# Mutating a nanobody against a bacterial tRNA nucleotidyltransferase

An aspartate in a loop between helices was the most distinctive residue of this site on a bacterial tRNA nucleotidyltransferase. The starting nanobody gathered much of its CDR3 loop around it.

Target: MLNLKKKYLNNFKVVREKIKDVEERDKIRNFQPPISGKYIMDYFGIKPCKEIGLIKERIKEAILNGDINNDAIQAKELMMIIGEGLGLKKYEK

Starting nanobody: DVQLVESGGGLVNPGGSLRLSCAASGRTSSIGMMGWFRQAPGKEREFVVAIYGDRILKDAVSLEGRFTISRDNAKNTVYLQINSLRPEDTAVYYCASQKGDRISLKTHPERFAYWGQGTLVTVSS

This is the structural model for those sequences.
């Protein structure tokens, strides 16, 4: 005979795990990436343009896809990679 | 489609060096980060190093600076210089590439879309 108390505790665990999953996805979908448009402009020495939005969107997608963590260090590294692929270079004073 | 072809593997003595090449062909405009994995006998495929433009992605835990990656953009070719070779470096070395529109800083093989057939490096004991 299945232990009803153990079954209820196990079901509780499963529900809790599912709620946590949903909360993590919603938090990710609604977040701002950890790199600002101003930081991107300053790094590449450019004015507001569509490339800034493209970089931010690709960083956001990368975090959502698990391609990077949601942290500033990895976001900056990816920003540099994407910018280089778009023909942008680090601004050197 | 993208095709990756490795070359330059072979038998070397301990302490020696090898230079591996990976030539990309096909829709090379779709290529993003390119790099190298290796698989020793009985082990899982492990990340070695990758490059995109001037950026190099390393696994600091597994490499002591003996592996140097470079890229010739005109030839769509990446190179892996392996110095101070050890018997533990014996493996099949695979070239791999990510798609240009999906760059990942995660180094698991699932993050790489295109793969070569591999080139064997044997370091004599």
């Amino acid at each position: 005979m299945l232990n009803l108390k153990k079954k209820y505790l196990n079901n509780f665990k499963v529900v809790r795990e599912k709620i946590k999953d949903v909360e993590e996805r919603d938090k990710i979908r609604n977040f701002q990436p950890p790199i600002s448009g101003k930081y991107i402009m300053d790094y590449f020495g450019i004015k507001p343009c569509k490339e800034i939005g493209l970089i931010k969107e690709r960083i956001k997608e990368a975090i959502l896809n698990g391609d990077i963590n949601n942290d500033a260090i990895q976001a900056k590294e990816l920003m540099m990679i994407i910018g280089e692929g778009l023909g942008l270079k680090k601004y050197e004073k | 489609d993208v095709q990756l072809v490795e070359s330059g593997g072979g038998l070397v003595n301990p302490g020696g060096s090898l230079r591996l090449s990976c030539a990309a062909s096909g829709r090379t405009s779709s290529i993003g980060m390119m790099g190298w994995f290796r698989q020793a006998p009985g082990k899982e495929r492990e990340f070695v190093v990758a490059i995109y433009g001037d950026r190099i992605l390393k696994d600091a835990v597994s490499l002591e600076g003996r592996f140097t990656i470079s890229r010739d953009n005109a030839k769509n070719t990446v190179y892996l210089q392996i110095n101070s070779l050890r018997p533990e470096d014996t493996a099949v070395y695979y070239c791999a590439s990510q798609k240009g529109d999906r760059i990942s800083l995660k180094t698991h093989p699932e993050r790489f879309a295109y793969w070569g057939q591999g080139t064997l490096v044997t370091v004599s004991s």

Numbering runs sequentially along each chain, without an antibody scheme. All structures and effects on binding were computed, not measured.

The aspartate, D67, lay in the target's G66–N69 loop and met binder residues R102, S104, L105, K106 and R111. Binder I103 and the CDR2 residues Y52, D54 and R55 lay against the neighbouring helix. Each mutant was compared with the working design, the best so far.

## R111L

Under R111L, interaction with the target was predicted to be strongly disfavoured. In CDR3, R111 had formed a salt bridge with target D67 and hydrogen bonds to the backbone of N65 and G66. Leucine can do neither, which probably explains why no reliable pose emerged.

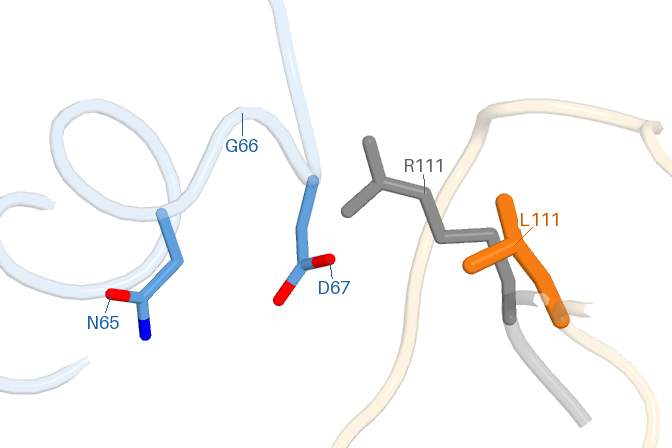
R111L beside target N65, G66 and D67, with the old side chain gray, the new one orange and target residues blue. In every panel, a dashed line is a polar contact in that particular model; a bond that most other predictions lack is treated as absent in the text.

## Y52W

The computed binding call for Y52W was a loss. Y52 had rested against target I81 and G85. Tryptophan kept only I81, and binder R102 lost its packing against D67. The larger ring may have fitted this helix surface less well.

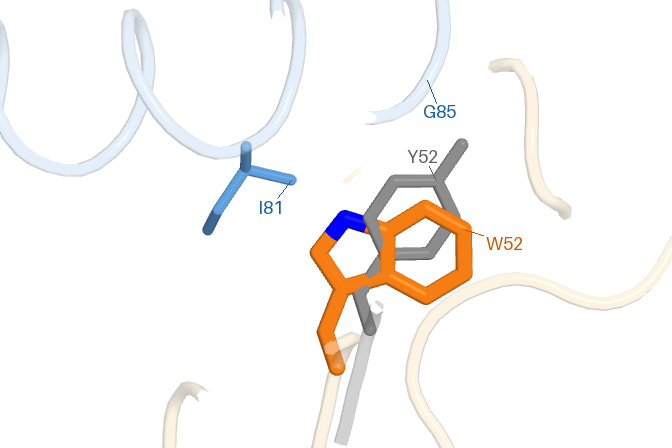
Y52W with target I81 and G85.

## I103V

The I103V mutant was predicted to bind less avidly than the working design. Both side chains touched target L78 and I81, so the contacts did not explain the drop. Valine, one carbon smaller, may have covered this hydrophobic patch less completely.

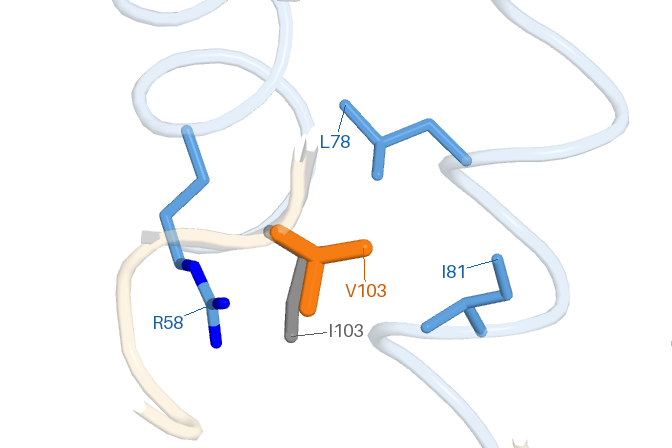
I103V with target R58, L78 and I81.

## R102V

R102V severely hindered modelled binding. The arginine had lain against target N65 and D67 and paired with the D67 carboxylate. With valine, the complex could not be placed with confidence, suggesting a need for reach, positive charge or both.

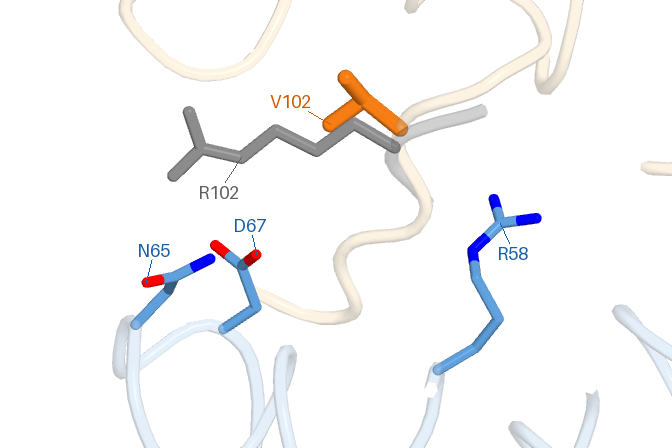
R102V with target R58, N65 and D67.

## L105S

Carrying L105S, the binder fell far short of the working design in predicted binding. L105 had nestled against target I68, Q74 and E77, while its backbone hydrogen-bonded to that of D67. Serine gave no dependable pose, perhaps because it offered too little nonpolar surface.

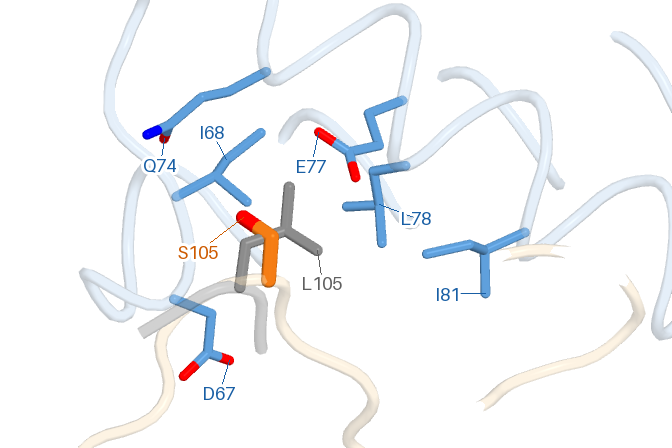
L105S laid onto the earlier design's pose, with target D67, I68, Q74, E77, L78 and I81.

## L105D

L105D appeared to diminish predicted affinity sharply, and again no convincing complex formed. Aspartate branches like leucine, but it would put a negative charge against target I68 and near E77, where burial and repulsion could both be costly.

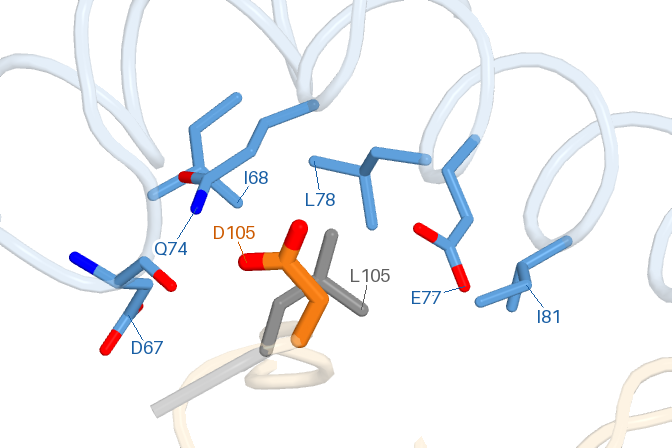
L105D laid onto the earlier design's pose, with target D67, I68, Q74, E77, L78 and I81.

## S104H

With S104H, the modelled interaction was heavily disfavoured. The small serine had sat against target D67, hydrogen-bonding to both its backbone and its side chain. Histidine left the pose unresolved, and its ring was plausibly too large for this crowded spot.

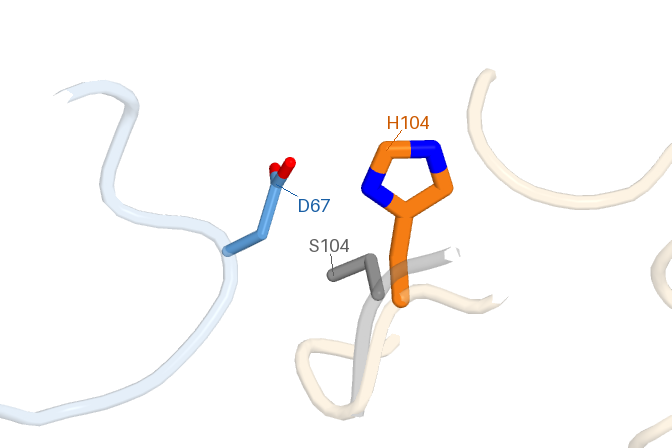
S104H with target D67.

## R111N

The prediction for R111N was a loss of binding. Asparagine only grazed target D67, losing the salt bridge and the hydrogen bonds to N65 and G66. A short, neutral amide seemed a poor substitute for a long, charged side chain.

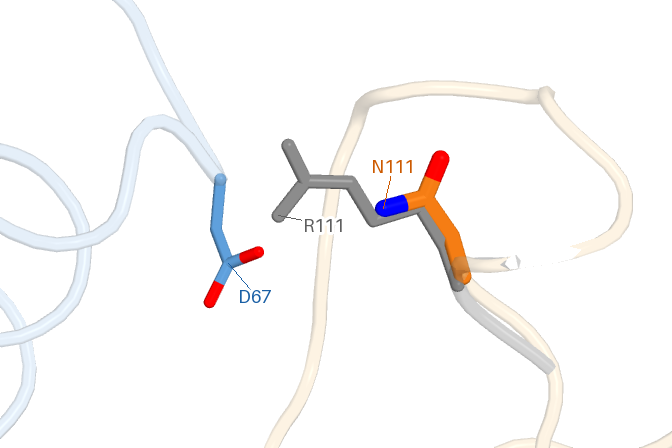
R111N with target D67, the old binder laid onto the new pose.

## R111K

The R111K mutant was expected to bind more avidly, and it became the working design. Lysine kept the salt bridge with target D67 and the hydrogen bond to the N65 backbone, but not the one to G66. Binder Y52 also lost touch with G85, and S104 lost its bond to the D67 side chain. Retained charge likely separated lysine from leucine and asparagine, but the contacts did not explain its advantage over arginine.

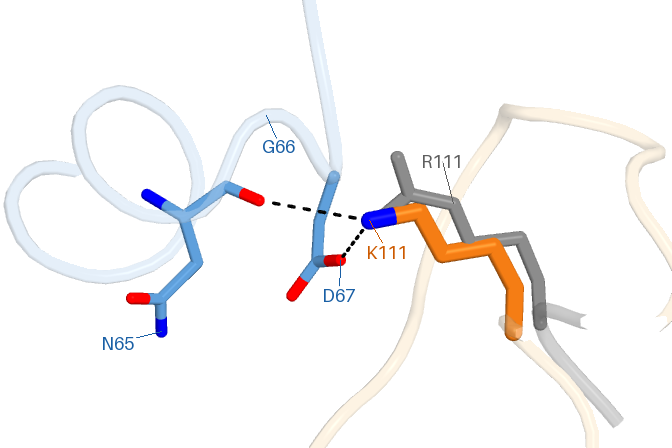
R111K with target N65, G66 and D67.

## D101S

D101S was essentially binding-neutral in the calculation and was not kept. Aspartate and serine both merely brushed target R58, although binder L105 regained contact with E77. The negative charge at this CDR3 position apparently contributed little.

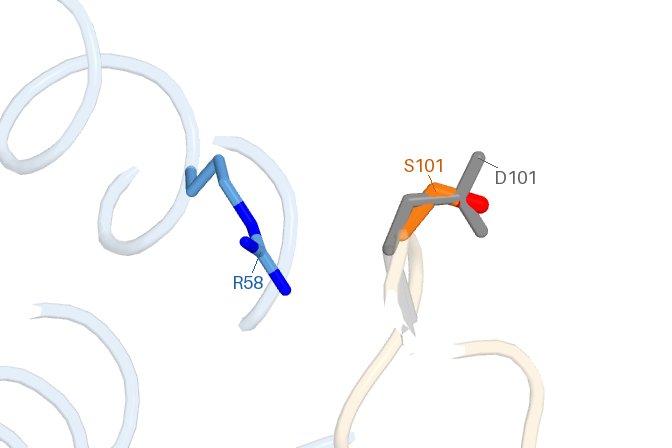
D101S with target R58.

## K111Y

With K111Y, the binder greatly underperformed the working design in predicted binding. No trustworthy pose remained once tyrosine replaced the lysine linking to target N65 and D67. Like leucine and asparagine, it lacked the positive charge this position seemed to need.

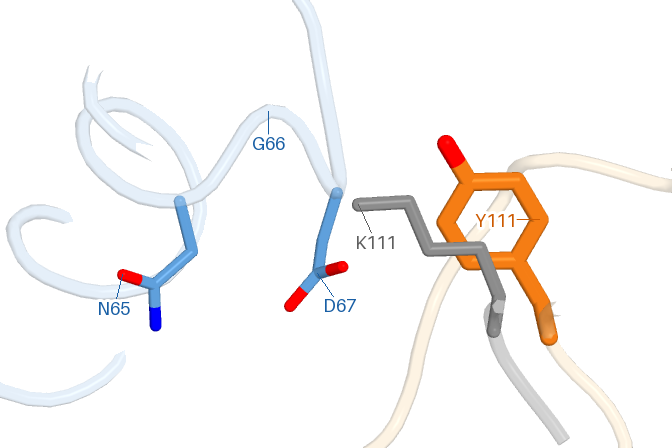
K111Y with target N65, G66 and D67.

## K106N

K106N seemed to reduce computed affinity. K106 had stretched along target G66, D67 and I68 and hydrogen-bonded to N69. N106 bonded to the backbone of G66 and D67 but lost I68 and N69. Elsewhere, binder D101 gained a backbone hydrogen bond to R58, and L105 touched E77. These additions apparently did not make up for lysine's reach or charge.

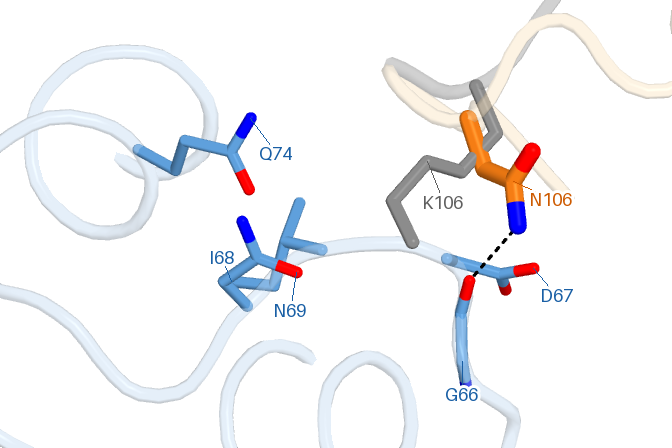
K106N with target G66, D67, I68, N69 and Q74.

## R55H

Under R55H, the predicted interaction was favoured, and the mutation was carried forward with R111K. In the working design, R55 had lain on target M80 and I81 and formed a salt bridge with E77. Histidine kept the packing and traded the bridge for a hydrogen bond to E84. Contacts also returned between binder Y52 and G85, the D54 backbone and E84, and L105 and E77. The compact ring may have let CDR2 settle better on the helix.

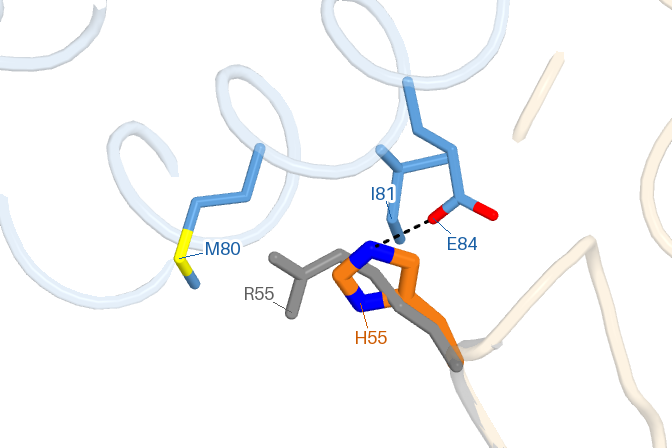
R55H with target M80, I81 and E84, the old binder laid onto the new pose.

## I103Y

The computed call for I103Y was a large loss. Tyrosine still touched target L78 and I81, but the backbone hydrogen bond to R58 shifted from binder G100 to D101, and R102 came away from N65. The ring may have displaced its CDR3 neighbours. Together with valine, this suggested a narrow size preference.

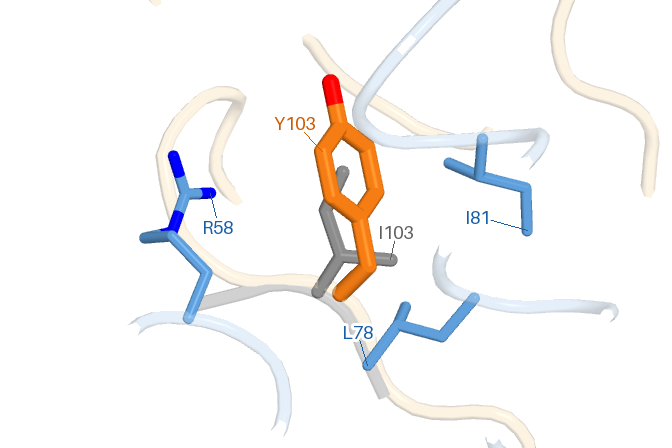
I103Y with target R58, L78 and I81.

## G100W

The G100W mutant was predicted to bind more avidly than the working design and replaced it. Tryptophan preserved glycine's backbone hydrogen bond to target R58 and added packing against G85. Binder K106 gained a bond to the G66 backbone, while R102 lost packing on D67 but kept its salt bridge. Having no side chain, target G85 probably left an open surface for the indole to cover.

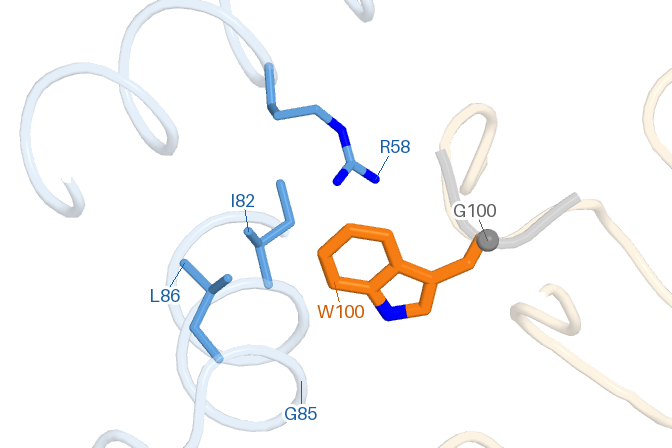
G100W with target R58, I82, G85 and L86.

## L105G

L105G badly hindered predicted binding and yielded no credible pose. Glycine could in principle keep the backbone bond to target D67, but it removed the side chain that met I68, Q74 and E77. Lost packing and a more flexible loop may both have contributed.

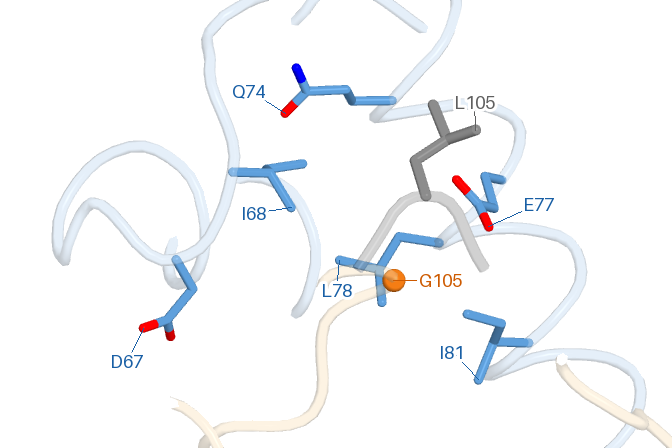
L105G with target D67, I68, Q74, E77, L78 and I81.

## D101E

Carrying D101E, the binder roughly matched the working design in modelled binding, and the mutation was not kept. Despite its extra length, glutamate also made only glancing contact with target R58. As with serine, the position looked peripheral.

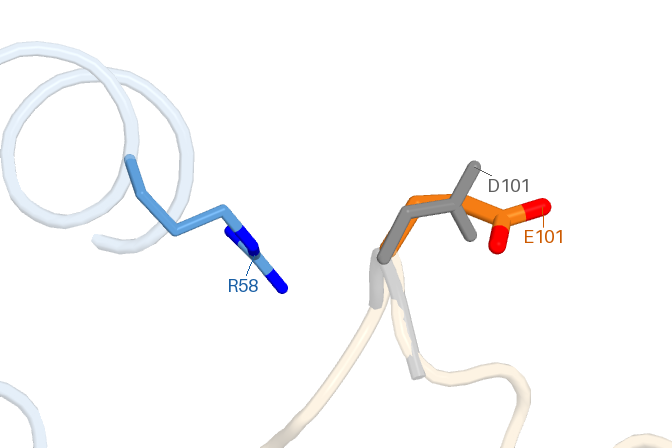
D101E with target R58.

## L105Y

L105Y appeared to cut predicted affinity steeply. Tyrosine retained leucine's contacts and also reached target I81. Binder S104 regained its bond to the D67 side chain, and K106 exchanged its G66 hydrogen bond for packing. Binder D54 drew away from E84, losing both a backbone hydrogen bond and a like-charge encounter. These mixed changes did not clearly explain so large a drop, though the ring may have been too bulky for leucine's niche.

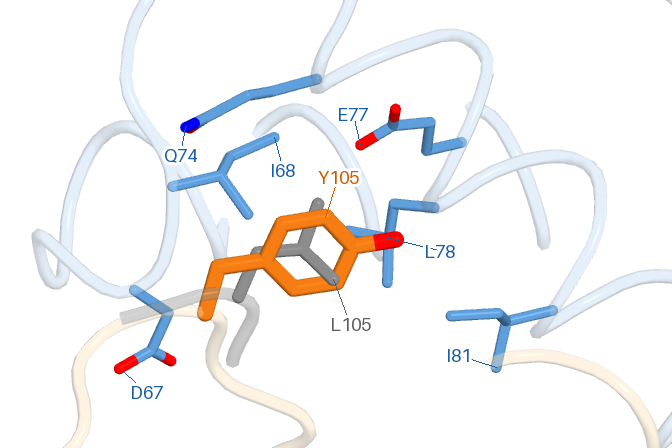
L105Y with target D67, I68, Q74, E77, L78 and I81.

## The resulting design

The best design combined R111K, R55H and G100W. It was predicted to bind far better than the starting nanobody, with a confidently modelled interface.

Final sequence: DVQLVESGGGLVNPGGSLRLSCAASGRTSSIGMMGWFRQAPGKEREFVVAIYGDHILKDAVSLEGRFTISRDNAKNTVYLQINSLRPEDTAVYYCASQKWDRISLKTHPEKFAYWGQGTLVTVSS

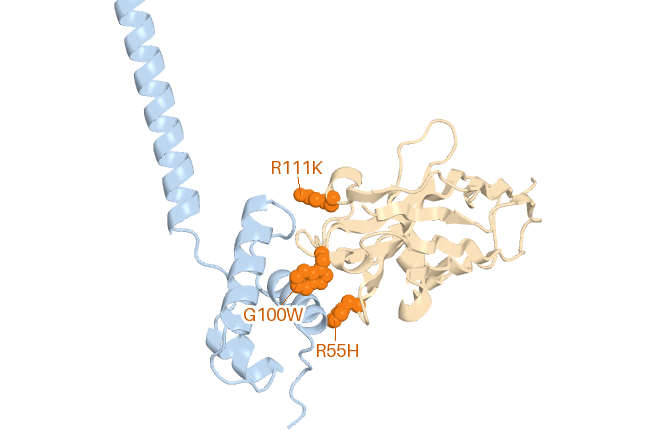
The final complex, with the target pale blue, the binder pale orange and side chains that differ from the start as orange spheres.

## What this target wants from a binder

Around target D67, the predictions favoured long, positive side chains at binder positions 102 and 111, with lysine preferred at 111. They also favoured a small serine at 104 and a lysine at 106 reaching towards N69.

On the hydrophobic surface, they favoured medium-sized aliphatic residues: I103 against target L78 and I81, and L105 against I68, Q74 and E77. Rings suited the helix from M80 to G85, with tyrosine at binder position 52, histidine at 55 and tryptophan at 100. Position 101 tolerated both substitutions tried.

The predictions argued against removing the positive charges around D67, placing rings at 103, 104 or 105, shrinking 103 or 105, putting an acid at 105, or enlarging Y52 to tryptophan.